The target was a YdhG-like domain-containing protein from Alphaproteobacteria.

Target sequence: MSDKTEYGNLADILAGKSDEHQQICNQLKTMILGIASDAQETVWVKQKIASYGVGPKKLTEHYVYIAPFKNHINLGFYRGALLDDSTGLLEGAGKQMRHMKLRHIDELDNAVIADLIVQAIKERTQALAIK

Starting binder sequence: EEEEEEEEERLRREFRRAFERAFRRVRRRARRRAERAFENGPSPEERRRVERDLEEELGLLSDLLDEKADSAEPPDEESVEQVGELAEEVFDDD

A model of the two together, with the target as the first chain:
Amino acid sequence: MSDKTEYGNLADILAGKSDEHQQICNQLKTMILGIASDAQETVWVKQKIASYGVGPKKLTEHYVYIAPFKNHINLGFYRGALLDDSTGLLEGAGKQMRHMKLRHIDELDNAVIADLIVQAIKERTQALAIK
Amino acid sequence: EEEEEEEEERLRREFRRAFERAFRRVRRRARRRAERAFENGPSPEERRRVERDLEEELGLLSDLLDEKADSAEPPDEESVEQVGELAEEVFDDD
Repeated sequence: MSDKTEYGNLADILAGKSDEHQQICNQLKTMILGIASDAQETVWVKQKIASYGVGPKKLTEHYVYIAPFKNHINLGFYRGALLDDSTGLLEGAGKQMRHMKLRHIDELDNAVIADLIVQAIKERTQALAIK
Repeated sequence: EEEEEEEEERLRREFRRAFERAFRRVRRRARRRAERAFENGPSPEERRRVERDLEEELGLLSDLLDEKADSAEPPDEESVEQVGELAEEVFDDD
């Protein structure tokens, strides 16, 4: 087996995470694919990022990602600053990128998360159509 | 306890060094990409397009590095590795 894996599957970045954190990540993936069944998934194994987009270009064509950390899971939005976050769940000091930190499965407000994902998909689809 | 504090300080130093290397590598790749665009005398429009694409990608990389730094408190071996690997895989098509 190769020691160097550039891309993989969500399971590859969940190894060693708690059952609850794995459950959060799997639920997020299910929501993303349920909203956009044709989403293109790229999982950066060593960078621990599962990324979803309208096309294969990981930064410019992707809209949402899942990133597990030691004590929480980030659900991130590459252009999060452009999203309508009325409930104030998004964090981040970047120019465009925002995320929310999820520590327990009961923190997932499925309706709010789904709305943000829909907005992110629309933003990226529209931006790329104009480009 | 003292060993744990020394280990955490070591990891913070390694994280900072990895962060700096990632940033330098991104800038070098951006320079190489700009140089390739100029080799054949690109039009003003092509030059502006290359610069815009690089600025967008560099901005997104900077945001990812900032997020890794924000989310790696305290840093651990995995977080140091993640930052170091980010620069290797960051750019859309080179």

All structures and outcomes described here were computed rather than measured.

The first candidate, E57S, seemed to hurt predicted binding. On the binder's second helix, E57 had only grazed the target's L59 and T60, and the serine variant could not be placed reliably. So faint a contact did not readily explain the loss.

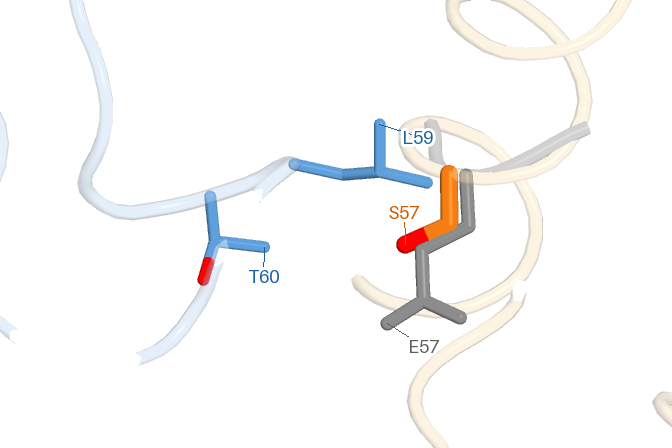
E57S beside target L59 and T60, with the old side chain gray, the new one orange and target residues blue. Each close-up shows one of several predicted models, with close polar atoms joined by dashes; some don't hold up in repeat predictions, and the text doesn't count them.

Judged against the best design so far, still the starting sequence, L64K conferred greatly diminished predicted binding. L64, on the same helix, had rested against target I49 and M97, whereas the lysine variant had no dependable bound position. This nonpolar patch probably could not accommodate a charge.

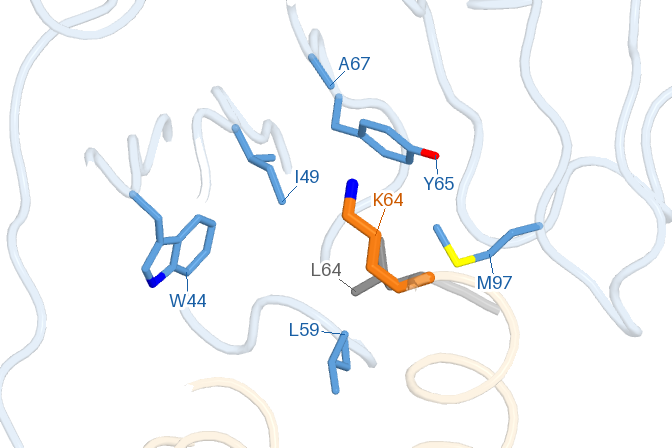
L64K among target W44, I49, L59, Y65, A67 and M97.

Bearing E56H, the binder was predicted to bind with about unchanged strength, and the substitution was not kept. The second helix lost its salt bridge to target R79, and the histidine merely brushed target Q96. Elsewhere, binder E89 exchanged other contacts for a salt bridge to target K58. The R79 pairing thus appeared dispensable, or its loss was offset.

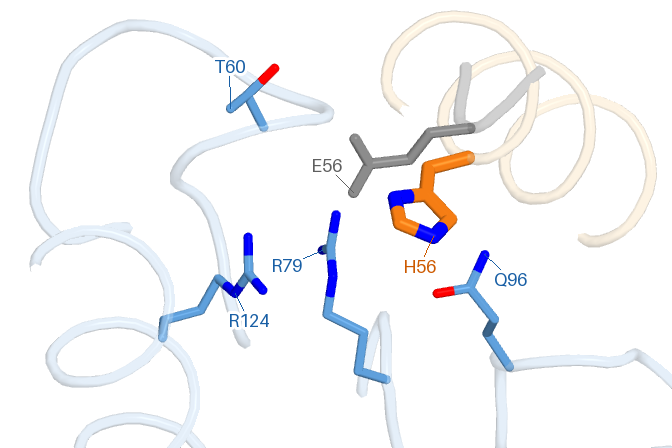
E56H with target T60, R79, Q96 and R124.

After D53V, the modelled binder held the target about as tightly as before, and the starting design stood. A salt bridge from the second helix to target K131 gave way to a glancing contact with target T60, suggesting that this charge pair contributed little.

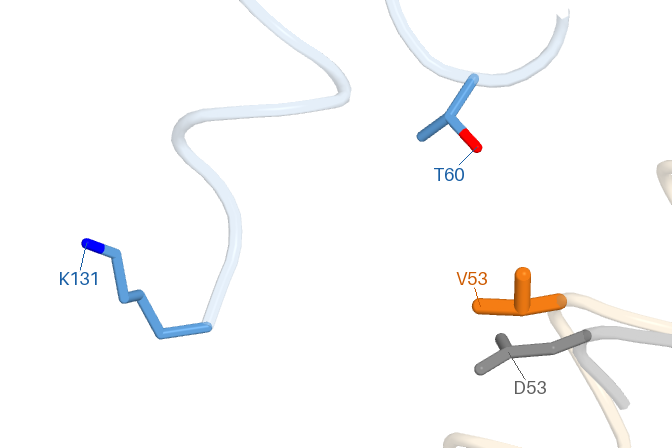
D53V with target T60 and K131.

The E56L+F91L variant's predicted affinity sank below that of the best design so far. Binder E56 had paired with target R79, and F91, in the binder's terminal loop, had skimmed target K58. The variant's placement was uncertain. Since E56H had given up the same salt bridge harmlessly, that loss alone was an unlikely explanation, and neither substitution could be singled out.

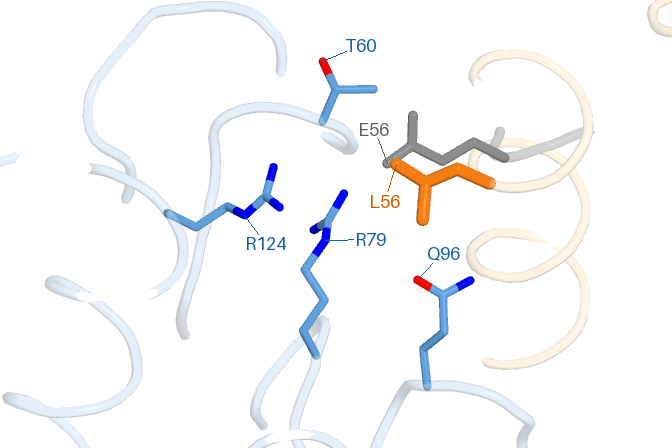
E56L, from E56L+F91L, with target T60, R79, Q96 and R124.

When V90E was made, predicted binding went up, and this candidate became the best design so far. In the terminal loop, V90 had lain at the fringe of target K58 and L59, whereas the glutamate hydrogen-bonded to K58 through its backbone. Neighbouring E89 traded its own backbone bond to K58 for a salt bridge, and gained contact with target W44 and a hydrogen bond to target Q47. The benefit may therefore have come from a better-seated loop.

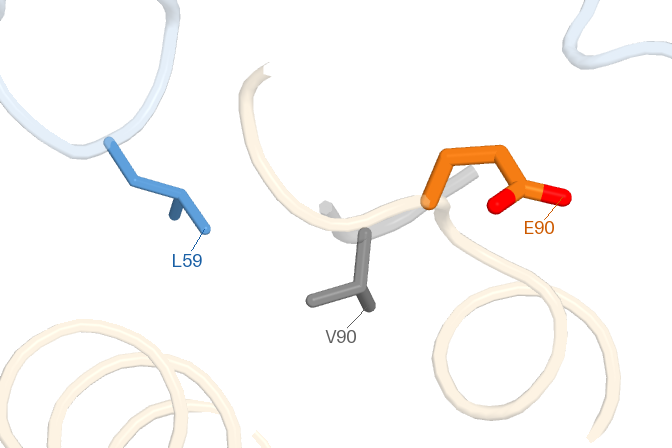
V90E beside target L59.

The L60G change seemed to hurt predicted binding severely. From the second helix, L60 had nestled among target L59, Y78, Q96 and M97, and no credible complex emerged with glycine. Removing the side chain presumably emptied this largely hydrophobic site and may also have loosened the helix.

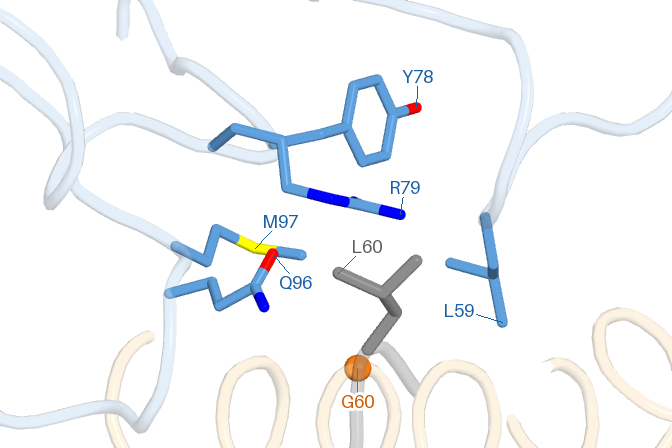
L60G among target L59, Y78, R79, Q96 and M97.

Relative to the V90E design, E78Y conferred much weaker computed binding. E78, on the binder's third helix, had lain along target K48 and formed a salt bridge with it. The tyrosine variant could not be positioned with confidence, plausibly because a bulky, neutral ring could not replace that charge pairing.

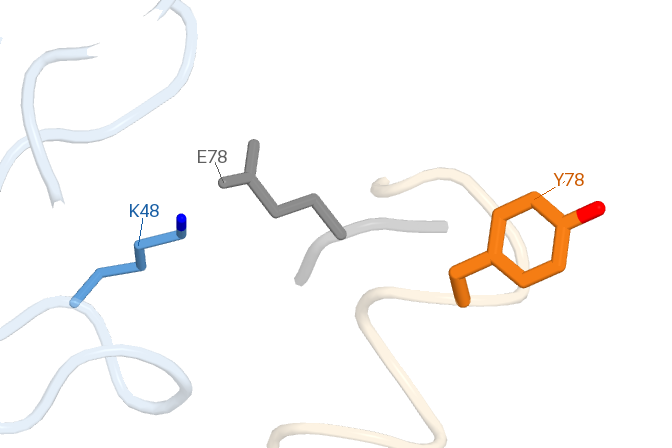
E78Y near target K48, with the variant laid onto the earlier design's pose.

With D63N, the binder was expected to bind far less strongly. D63, on the second helix, had touched target G94 and M97 and hydrogen-bonded to the backbone of target K95, Q96 and M97. The asparagine variant found no reliable placement despite its similar size. A carboxylate accepts hydrogen bonds at both oxygens, which probably suited this loop's backbone NH groups better than an amide did.

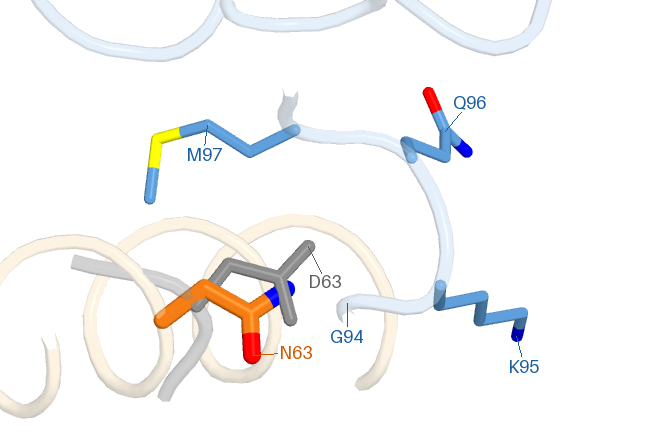
D63N at the target loop of G94, K95, Q96 and M97.

After E85A+E89L, the binder was predicted to hold the target more tightly, and both substitutions were carried forward. On the third helix, alanine preserved the glutamate's contacts with target K46 and Q47, including a backbone hydrogen bond to Q47. In the loop, L89 gave up hydrogen bonds to target T5 and Q47 and the K58 salt bridge, but stayed against target W44 and K58. Binder D93 exchanged a backbone bond to target K57 for a salt bridge. Leucine may have suited the tryptophan ring and the lysine's aliphatic stem, although neither substitution was tested alone.

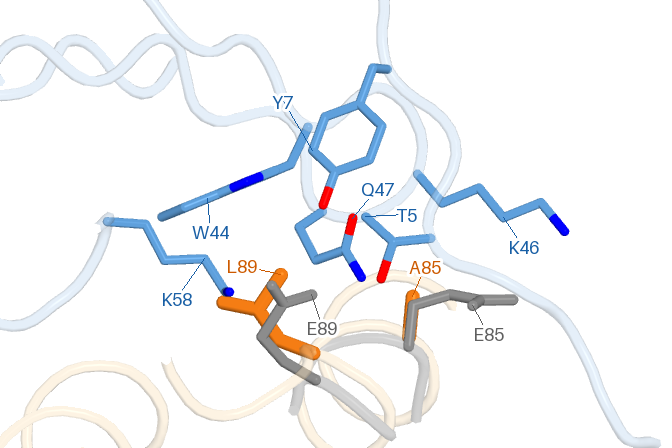
E85A+E89L with target T5, Y7, W44, K46, Q47 and K58.

The E57Q+E88D variant's predicted affinity rose further, making it the best design so far. Binder E57 had by then settled against target L59, and glutamine reached T60 as well, while position 88 on the third helix remained marginal, near target T5. Binder S71 gained a hydrogen bond to target H72, L89 met target Q47, and D93 reverted to its backbone bond with K57. Together with E57S, this hinted that position 57 benefited from a long side chain, but the credit could not be divided.

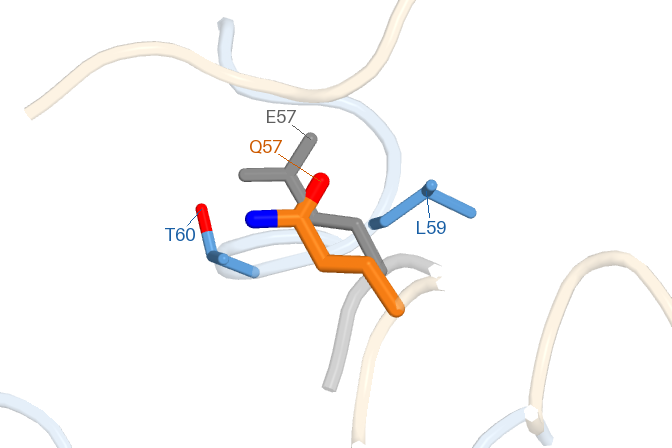
E57Q, from E57Q+E88D, beside target L59 and T60.

When E67R+E90D was introduced, computed binding went down sharply. On the second helix, E67 had hydrogen-bonded to target Y65 and N74, whereas arginine only leaned against target M97 and H99. The salt bridge from binder D70 to target K101 and the S71 bond to H72 also vanished. Because D90 retained the backbone bond to K58, the longer, oppositely charged arginine was the likelier cause, though it was not isolated.

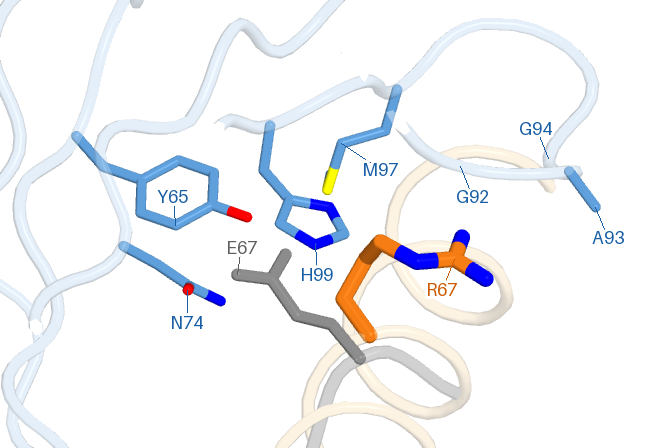
E67R, from E67R+E90D, with target Y65, N74, G92, A93, G94, M97 and H99.

The A85M+D94K change seemed to do substantial harm to predicted binding. Methionine lost the hold that A85 had on target K46 and Q47 and met target K4 instead. At the binder's terminus, D94 had been faintly in touch with target K57, but lysine made no lasting contact, and D93 lost its bond to K57. Crowding at position 85 or repulsion between lysines could have been responsible.

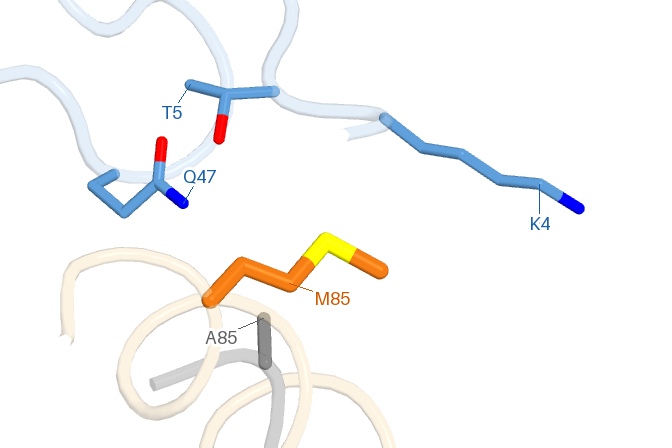
A85M, from A85M+D94K, with target K4, T5 and Q47, the old binder laid onto the new pose.

Compared with the best design so far, Q82T conferred essentially no change in predicted binding and was set aside. On the third helix, threonine kept the glutamine's contact with target K48 and added Q47, while binder D76 reached target K70. These additions brought no evident advantage.

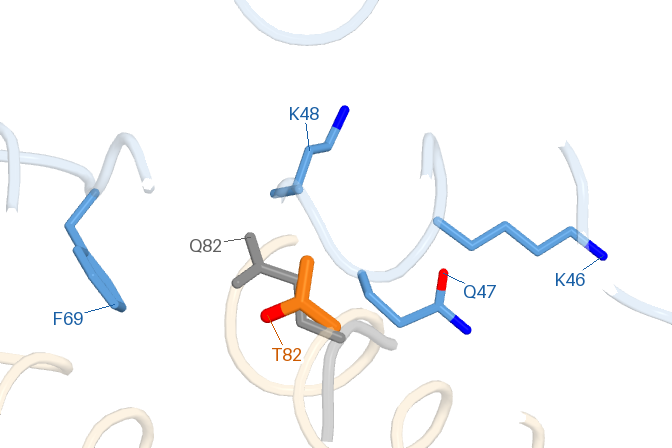
Q82T with target K46, Q47, K48 and F69.

Carrying D92M, the modelled binder bound far less strongly. From the terminal loop, D92 had hydrogen-bonded to the backbone of target K58, L59 and T60 and to the T60 side chain, and had formed a salt bridge with K58. Methionine, lacking a carboxylate, made no persistent contact. Binder L89 and E90 also let go of K58, suggesting that the aspartate had anchored the loop.

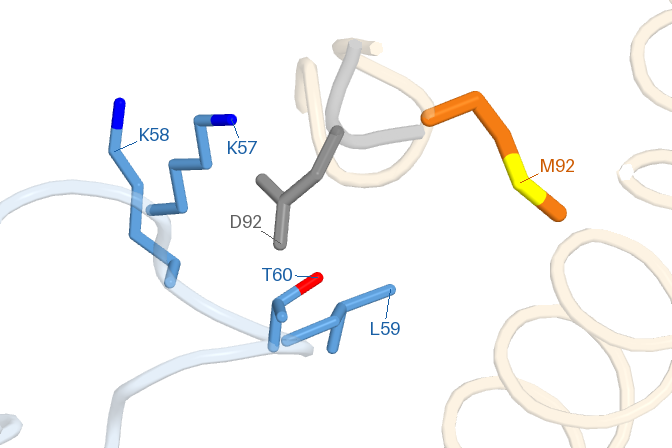
D92M at target K57, K58, L59 and T60.

After K68F, the binder was predicted to grip the target more tightly, and the substitution was kept. On the second helix, K68 had touched target F69 and hydrogen-bonded to the backbone of target Q47. Phenylalanine lay against both I49 and F69 of the target, while binder Q82 took over the bond to Q47. The ring probably covered this hydrophobic surface better, with the polar interaction preserved by another residue.

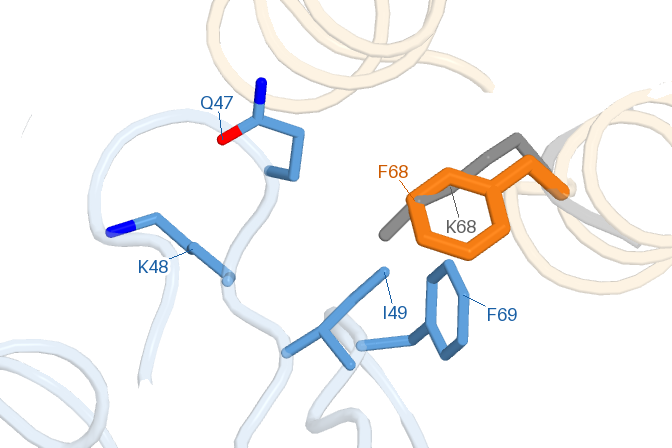
K68F with target Q47, K48, I49 and F69.

The best design overall combined E57Q+K68F+E85A+E88D+E89L+V90E. It had a confidently modelled interface and was predicted to bind far better than the starting design.

Final binder sequence: EEEEEEEEERLRREFRRAFERAFRRVRRRARRRAERAFENGPSPEERRRVERDLEEQLGLLSDLLDEFADSAEPPDEESVEQVGALADLEFDDD

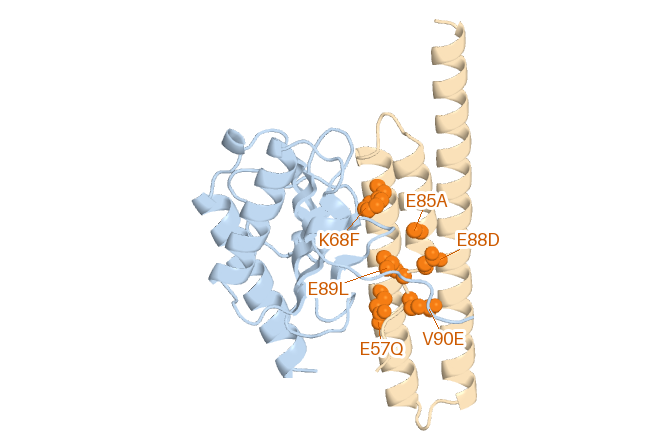
The final complex, with the target pale blue, the binder pale orange and side chains differing from the start as orange spheres.

Taken together, the predictions favored hydrophobic binder residues L60, L64 and F68 over the target surface formed by L59, Y78, M97, I49 and F69. They also favored well-placed carboxylates: binder D63 and D92 against the backbone of target loops, E78 against target K48, and probably E67 against target Y65 and N74. Glutamate was preferred to valine at binder position 90, and paired substitutions gave more tentative support to Q57, a small residue at 85 and leucine at 89. Binder positions 53, 56 and 82 tolerated the single substitutions tried. The predictions argued against removing or charging the central leucines, shortening position 57 to serine, and replacing the anchoring carboxylates, even with so close a relative as asparagine.